# Substitutions in a nanobody against a response regulator from Dongia deserti

Target, the response regulator: MVLAEHGRRIRVLVVDDDPGVAAITRQMAEQLGHVVESIGDSRLFVTAVVRFKPDVIIIDVLMPEVDGFELMQCLIDLDYTGHVVVMSGAENYPAMVASIAKAKGRMTVAALHKPFRLAELKAALGHAAGRGSSEG

Starting nanobody, numbered sequentially along the chain: QVQLVETGGGLVQAGGSLRLSCATSGFTISRSYMGWYRQAPGKERELVASIASSGYTDYADSVKGRFTISRDNAKNTISLEMNSLKPDDTAVYYCNIVRYLHEADDNWGQGTQVTVSS

Predicted starting complex, target first:
């Protein structure tokens, strides 16, 4: 039993209109011990953020009906102070998102390159999940 | 110089109705997510209704089907129509821009008291 290495339990919102990707991402985050909600309808985004109060939001940048960068602007307007994980299948998107994150000041951003494994998701969530059992 | 002025509260019997109004100045609401919050004594302020710039609305489960939020961008106002009021709706009601977390130095109006007698 390896419970001593788990980080703190966090609230994770998955935003992806592909139900297969959303389901796999949810399963992985739940396997890490987190509370997960998912949405595929961008009209629900603001309400989901305010009511669920996610510590981490995982956003797929290349959604055909929604520009993931427009959702990032919604988070700026909400003054979101949590952590954002941007999922991308293209190597250039993580660097572009990092540039946007430097301009924000209040939220943190990490990139997650698809396809990804459980360890990579765990690392991307790491800032929001804290250092697990280490309490200073 | 942002100002938010809530009006329309009062004392009503359970089952009654009220219409709240929020006059805003110092910013233009047309591109903002606006909402009505309420705060009962000893409780935290909670979002009960929101309206997007597009007109899309959403409600807390406790008020769904009873409350209706609307906006008038030309008058820079939002409104809350409250029907079938219950004693649990008793609170001070406030309007504001919807945010993930409101901080202590955010602008709030004085609110308008709604009291629902049993």
């Amino acid at each position: 039993m390896v419970l001593a290495e788990h980080g703190r339990r966090i609230r994770v919102l998955v935003v992806d209109d592909d139900p297969g990707v959303a389901a796999i991402t949810r399963q992985m985050a739940e396997q890490l011990g987190h509370v997960v909600e998912s949405i595929g309808d961008s009209r629900l985004f603001v309400t989901a953020v305010v009511r669920f109060k996610p510590d981490v939001i995982i956003i797929d940048v290349l959604m055909p009906e929604v520009d993931g960068f427009e959702l990032m602007q919604c988070l700026i307007d909400l003054d979101y102070t949590g952590h954002v994980v941007v999922m991308s299948g293209a190597e250039n998107y993580p660097a572009m998102v990092a540039s946007i994150a430097k301009a924000k000041g209040r939220m943190t951003v990490a990139a997650l390159h698809k396809p990804f494994r459980l360890a990579e998701l765990k690392a991307a969530l790491g800032h929001a999940a804290g250092r697990g059992s280490s309490e200073g | 110089q942002v100002q938010l002025v809530e009006t329309g509260g009062g004392l009503v019997q359970a089952g009654g109705s009220l219409r709240l109004s929020c006059a805003t100045s110092g910013f233009t609401i047309s591109r903002s997510y606006m909402g009505w919050y309420r705060q009962a004594p000893g409780k935290e302020r909670e979002l009960v209704a929101s309206i997007a710039s597009s007109g899309y609305t959403d409600y807390a489960d406790s008020v769904k089907g009873r409350f209706t939020i609307s906006r008038d961008n030309a008058k820079n106002t939002i409104s809350l129509e409250m029907n079938s009021l219950k004693p649990d709706d008793t609170a001070v009601y406030y309007c504001n821009i919807v945010r993930y977390l409101h901080e202590a130095d955010d602008n709030w109006g004085q609110g308008t008291q709604v009291t629902v007698s049993s």

Nothing was tested at the bench, so every structure and every effect on binding described here is a model's prediction.

## Trial 1: Y33V + Y56E + E103Q

The nanobody carrying Y33V + Y56E + E103Q was inferior by the score to the starting design. In that design, Y33 in CDR1 rested against target V46, and Y56 in CDR2 against target R43. E103 in CDR3 formed a salt bridge with target R106 but also lay near the like-charged target D79.

The variant had no reliably modelled binding mode. Losing two aromatic rings and a salt bridge may have outweighed any relief of charge repulsion, although the three effects could not be separated.

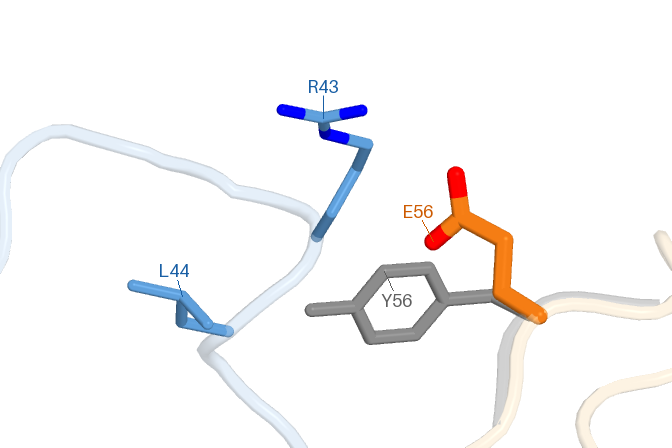
Y56E laid onto the starting pose near target R43 and L44, with the old side chain gray, the new one orange and the target's residues blue. These views use one predicted model apiece and draw its polar contacts as dashes; the text follows the consensus of the predictions, so the two can differ.

## Trial 2: S50A + Y59K + Y100H

By the score, S50A + Y59K + Y100H was inferior to the starting design. In CDR2, S50 had only grazed target T47, while Y59 made a backbone hydrogen bond to target R51. Y100 in CDR3 had packed against target K53, L78 and Y80 and hydrogen bonded to the backbones of target P54 and L78.

The model could not place the variant with confidence. Histidine offers less hydrophobic surface than tyrosine, and the new lysine might have repelled target R51, but neither explanation was tested alone.

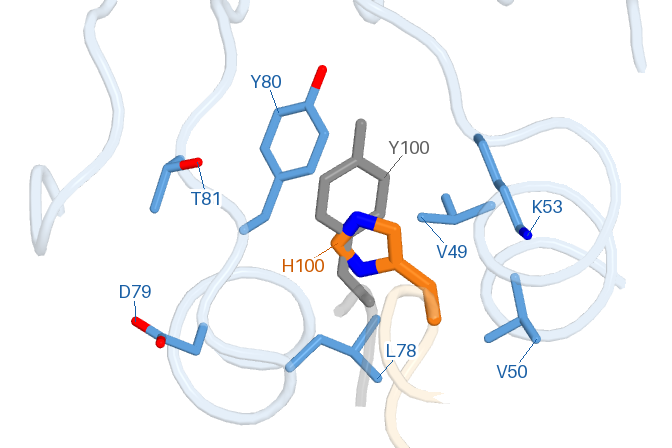
Y100H among target V49, K53, L78 and Y80.

## Trial 3: R99Y

The single substitution R99Y proved inferior by the score, and left the pose uncertain. R99 in CDR3 had made only glancing contact with target V50, D77, L78 and D79, so direct packing explained little. Two of those neighbors are acidic, however, and the arginine may have supplied a favorable positive charge that tyrosine lacks.

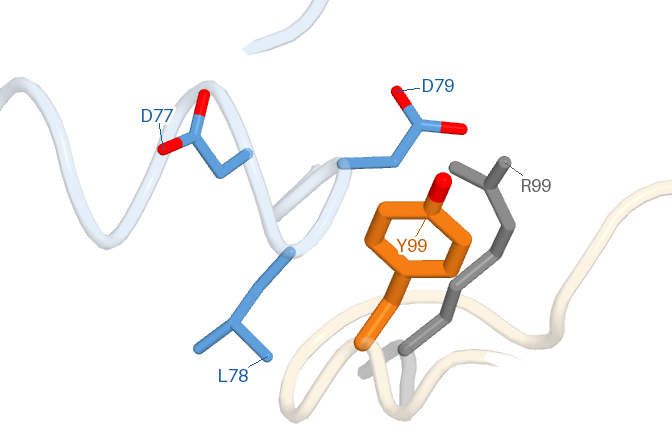
R99Y laid onto the starting pose beside target D77, L78 and D79.

## Trial 4: Y56R + V98L + D105Y

Combining Y56R + V98L + D105Y gave a design inferior by the score, with no dependable pose. Y56 had lain against target R43, so an arginine there would have brought like charges together. In CDR3, V98 had packed against target V50, and leucine kept that position hydrophobic, while D105 had no persistent target contact. Repulsion at position 56 was a plausible cause, but the trial did not isolate it.

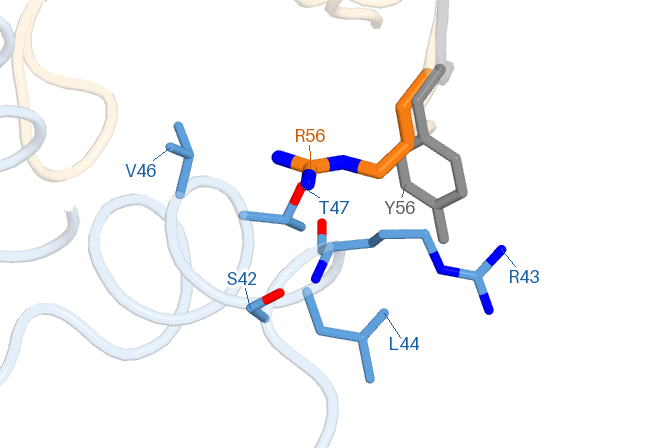
Y56R laid onto the starting pose near target R43, L44, V46 and T47.

## Trial 5: Y33R + Y59L + R99H

With Y33R + Y59L + R99H, the nanobody was inferior by the score and could not be docked convincingly. The ring that had covered target V46 became a flexible, charged chain, and position 99 lost most of its positive charge near target D77 and D79. Either could have been costly. The role of Y59L was less clear, since the bond from Y59 to target R51 used the backbone.

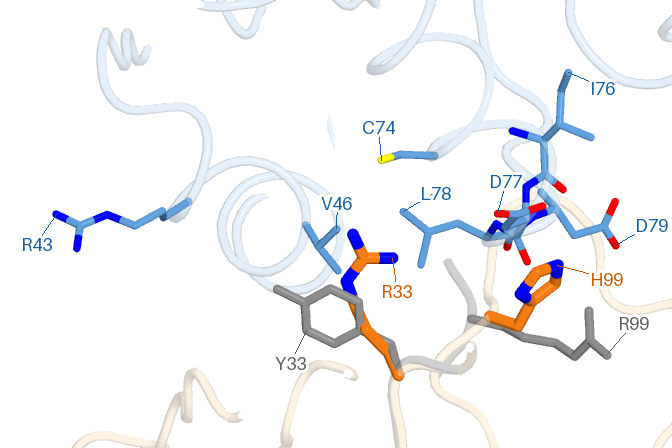
Y33R and R99H laid onto the starting pose near target V46, D77, L78 and D79.

## Trial 6: S50K + R99Q + Y100L

The score placed S50K + R99Q + Y100L as inferior to the starting design. A long lysine replaced the small serine beside target T47, the charge at position 99 disappeared, and a branched side chain replaced the ring against target K53, L78 and Y80. No clear binding mode emerged, and crowding, lost charge or poorer packing could each have contributed.

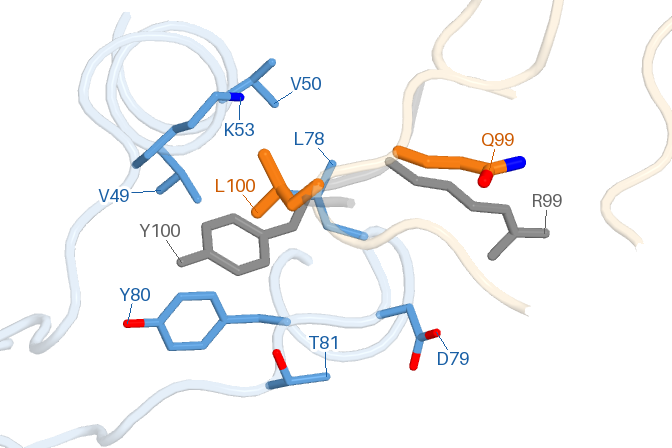
Y100L and R99Q laid onto the starting pose near target V50, K53, L78, D79 and Y80.

## Trial 7: Y100N

On its own, Y100N was inferior by the score, and its placement on the target was unreliable. Asparagine can form hydrogen bonds, but it is much shorter and more polar than tyrosine. It probably could not fill the space bounded by target K53, L78 and Y80, which suggested that this site needed a large nonpolar surface.

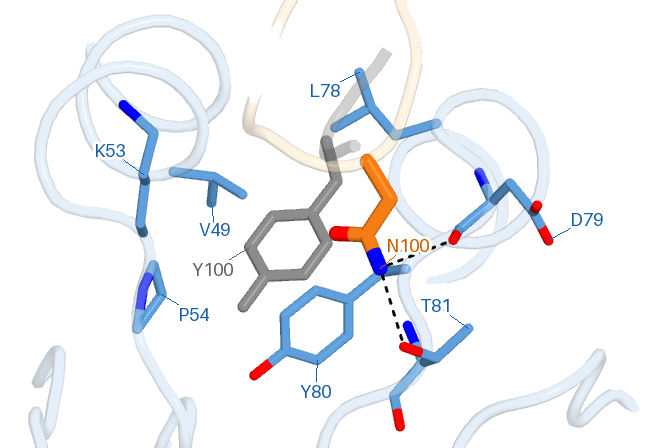
Y100N among target K53, P54, L78 and Y80.

## Trial 8: R99M

R99M also came out inferior by the score, without a well-defined pose. Methionine retains much of the length and flexibility of arginine but has no charge or side-chain hydrogen-bond donor. Reach alone therefore seemed insufficient beside target D77 and D79.

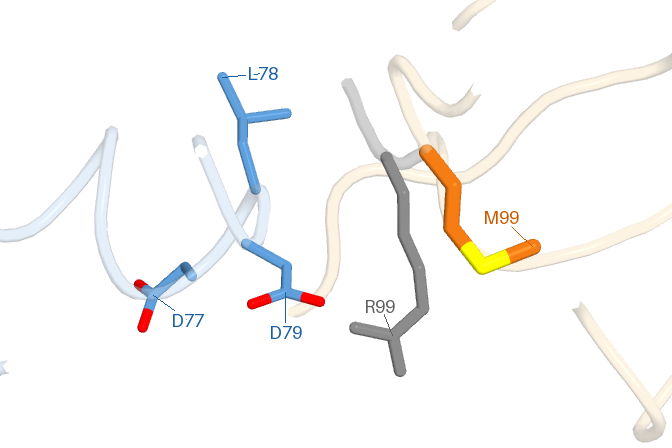
R99M laid onto the starting pose beside target D77, L78 and D79.

## Trial 9: R99I

The R99I variant was inferior by the score and again lacked a trustworthy pose. Isoleucine might have suited the nearby target V50 and L78, yet aromatic, flexible and branched replacements had now all fared poorly as single substitutions. Their shared loss of positive charge was a likely reason, although an effect on CDR3 shape was also possible.

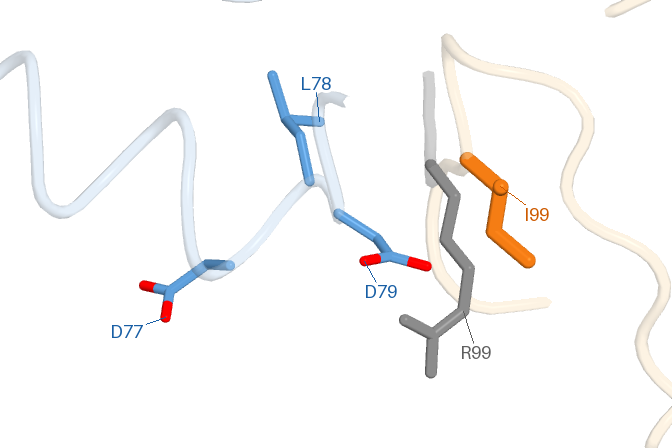
R99I laid onto the starting pose next to target D77, L78 and D79.

## Trial 10: Y56F + V98L + Y100F

Y56F + V98L + Y100F was far superior by the score and replaced the starting design as the running best. F56 kept the contact with target R43 and added target L44, while L98 packed against target V50 as valine had. F100 gave up the hydrogen bond to the backbone of target P54 but gained packing against target V49. It retained target K53, L78 and Y80, including the backbone-to-backbone bond with L78.

Removing two hydroxyls while keeping the rings probably suited these largely nonpolar patches, though no single substitution could be credited. V98L had also appeared in trial 4, so its presence alone did not ensure a gain.

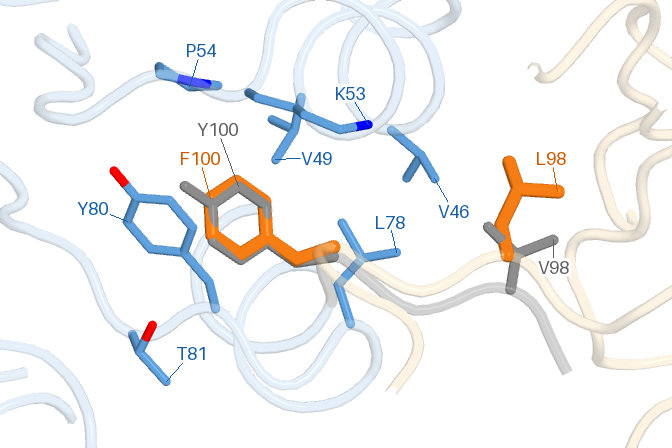
Y100F and V98L near target V46, V49, K53, L78 and Y80.

## Trial 11: F100W

Against the new running best, F100W was inferior by the score. Tryptophan kept the packing with target K53 and Y80 and the backbone bond to target L78. It reached target P54, but no longer packed against target V49 or L78. In this background, the larger ring apparently sat in a way that sacrificed useful hydrophobic contact, and F100 was retained.

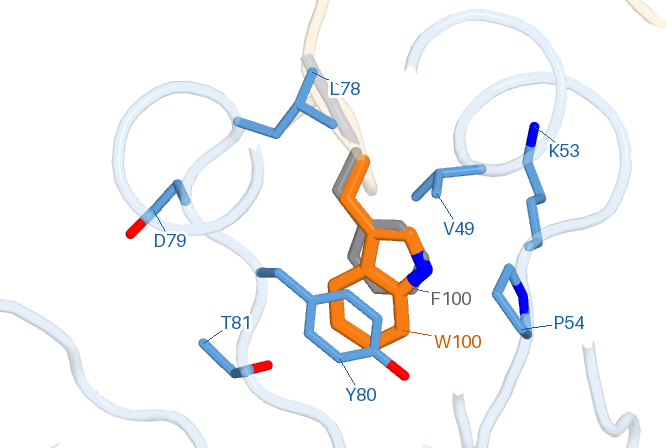
F100W among target V49, K53, P54, L78 and Y80.

## Trial 12: F56Q

F56Q produced a design far inferior by the score, for which the model found no convincing pose. F56 had presented a flat, nonpolar face to target R43 and L44, which a flexible amide probably could not replace. This isolated result supported an aromatic ring at position 56 and agreed with the earlier combinations containing glutamate or arginine there.

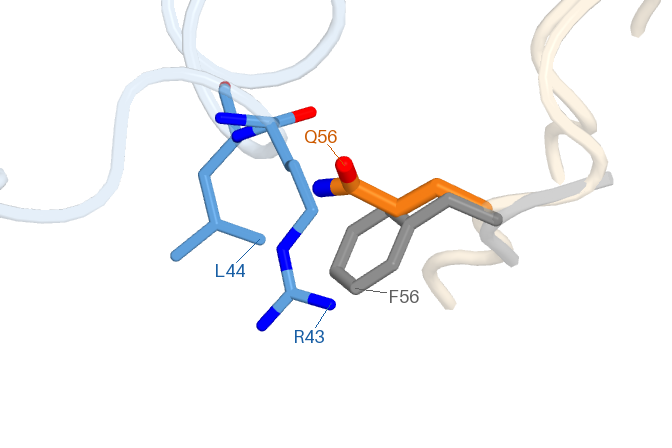
F56Q laid onto the running best's pose near target R43 and L44.

## Trial 13: Y33H

Superior by the score, Y33H was carried forward into the running best. Histidine packed against target V46 just as tyrosine had. Elsewhere, nanobody D61 gained a salt bridge with target R51, although nanobody K64 also approached that like charge. The smaller ring may have let the nanobody settle differently, but the local contacts did not explain the improvement.

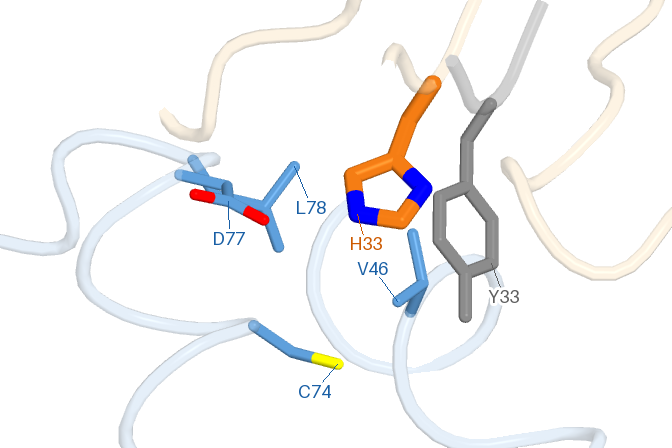
Y33H near target V46, C74, D77 and L78.

## Trial 14: L98Q

When L98Q was made in that design, the result was far inferior by the score. Leucine had packed against target V50, whereas glutamine merely brushed target V46, V50, D77 and L78. Nanobody R99 lost a hydrogen bond to the backbone of target D77, and nanobody D61 and K64 lost their interactions with target R51. A polar amide in this mostly hydrophobic spot probably loosened the surrounding interface, and L98 stayed.

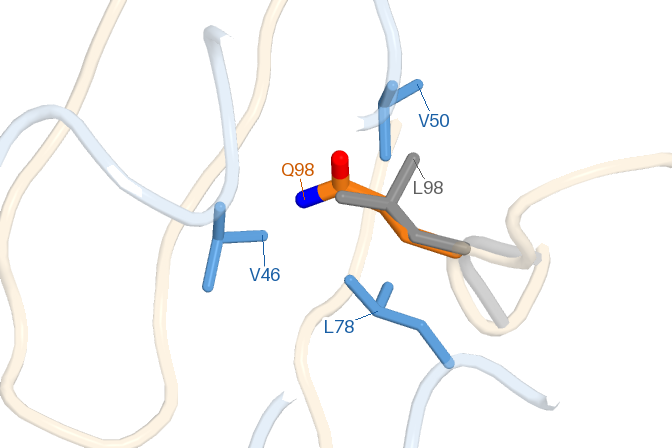
L98Q near target V46, V50 and L78.

## Trial 15: F100W

F100W, now made alongside H33, was superior by the score and became the running best. In this background, F100 had packed against target V49, K53, P54 and Y80. Tryptophan kept all of these and the backbone bond to target L78, while adding packing against target T81 and a hydrogen bond to the backbone of target P54.

Nanobody H33 now packed against and hydrogen bonded to target D77. Target R51 lost its salt bridges with nanobody D58 and D61, but gained a backbone hydrogen bond with framework L47 and was no longer close to nanobody K64. Only position 33 distinguished this design from that of trial 11, so histidine there presumably allowed a pose that accommodated the larger ring.

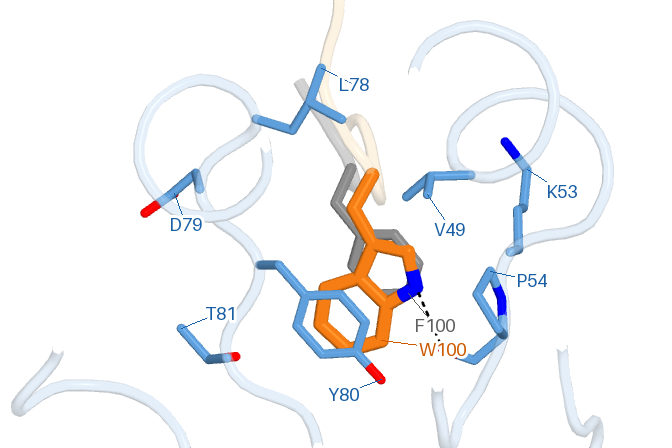
F100W in the H33 background, among target V49, K53, P54, Y80 and T81.

## What the predictions favored

The best design overall carried Y33H + Y56F + V98L + Y100W. It was far superior by the score to the starting design, although its predicted interface was only moderately confident.

Final nanobody: QVQLVETGGGLVQAGGSLRLSCATSGFTISRSHMGWYRQAPGKERELVASIASSGFTDYADSVKGRFTISRDNAKNTISLEMNSLKPDDTAVYYCNILRWLHEADDNWGQGTQVTVSS

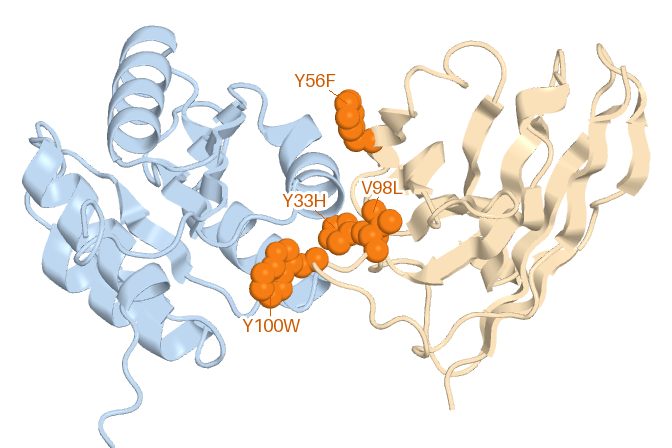
The final complex, with the target pale blue, the nanobody pale orange and the side chains that differ from the start as orange spheres.

The predictions favored nonpolar cover for the target helix running from R43 to R51, with an aromatic ring at nanobody position 56 against target R43 and L44, and a hydrophobic residue at 98 against target V50. Position 100 called for a large aromatic side chain among target V49, K53, P54 and Y80, with its backbone bonded to target L78. Histidine at 33 combined packing on target V46 with a hydrogen bond to target D77, and tryptophan at 100 was preferred to phenylalanine only in its company. Around these, nanobody S50 and D58 met target T47, L47 met target V50 and R51, and L101 met target K53.

The predictions disfavored polar amides at nanobody positions 56, 98 and 100, as well as every tested replacement of R99 beside the target's acidic D77 and D79. Salt bridges to target R51 appeared dispensable, whereas close packing supported by backbone hydrogen bonds ran through the best designs.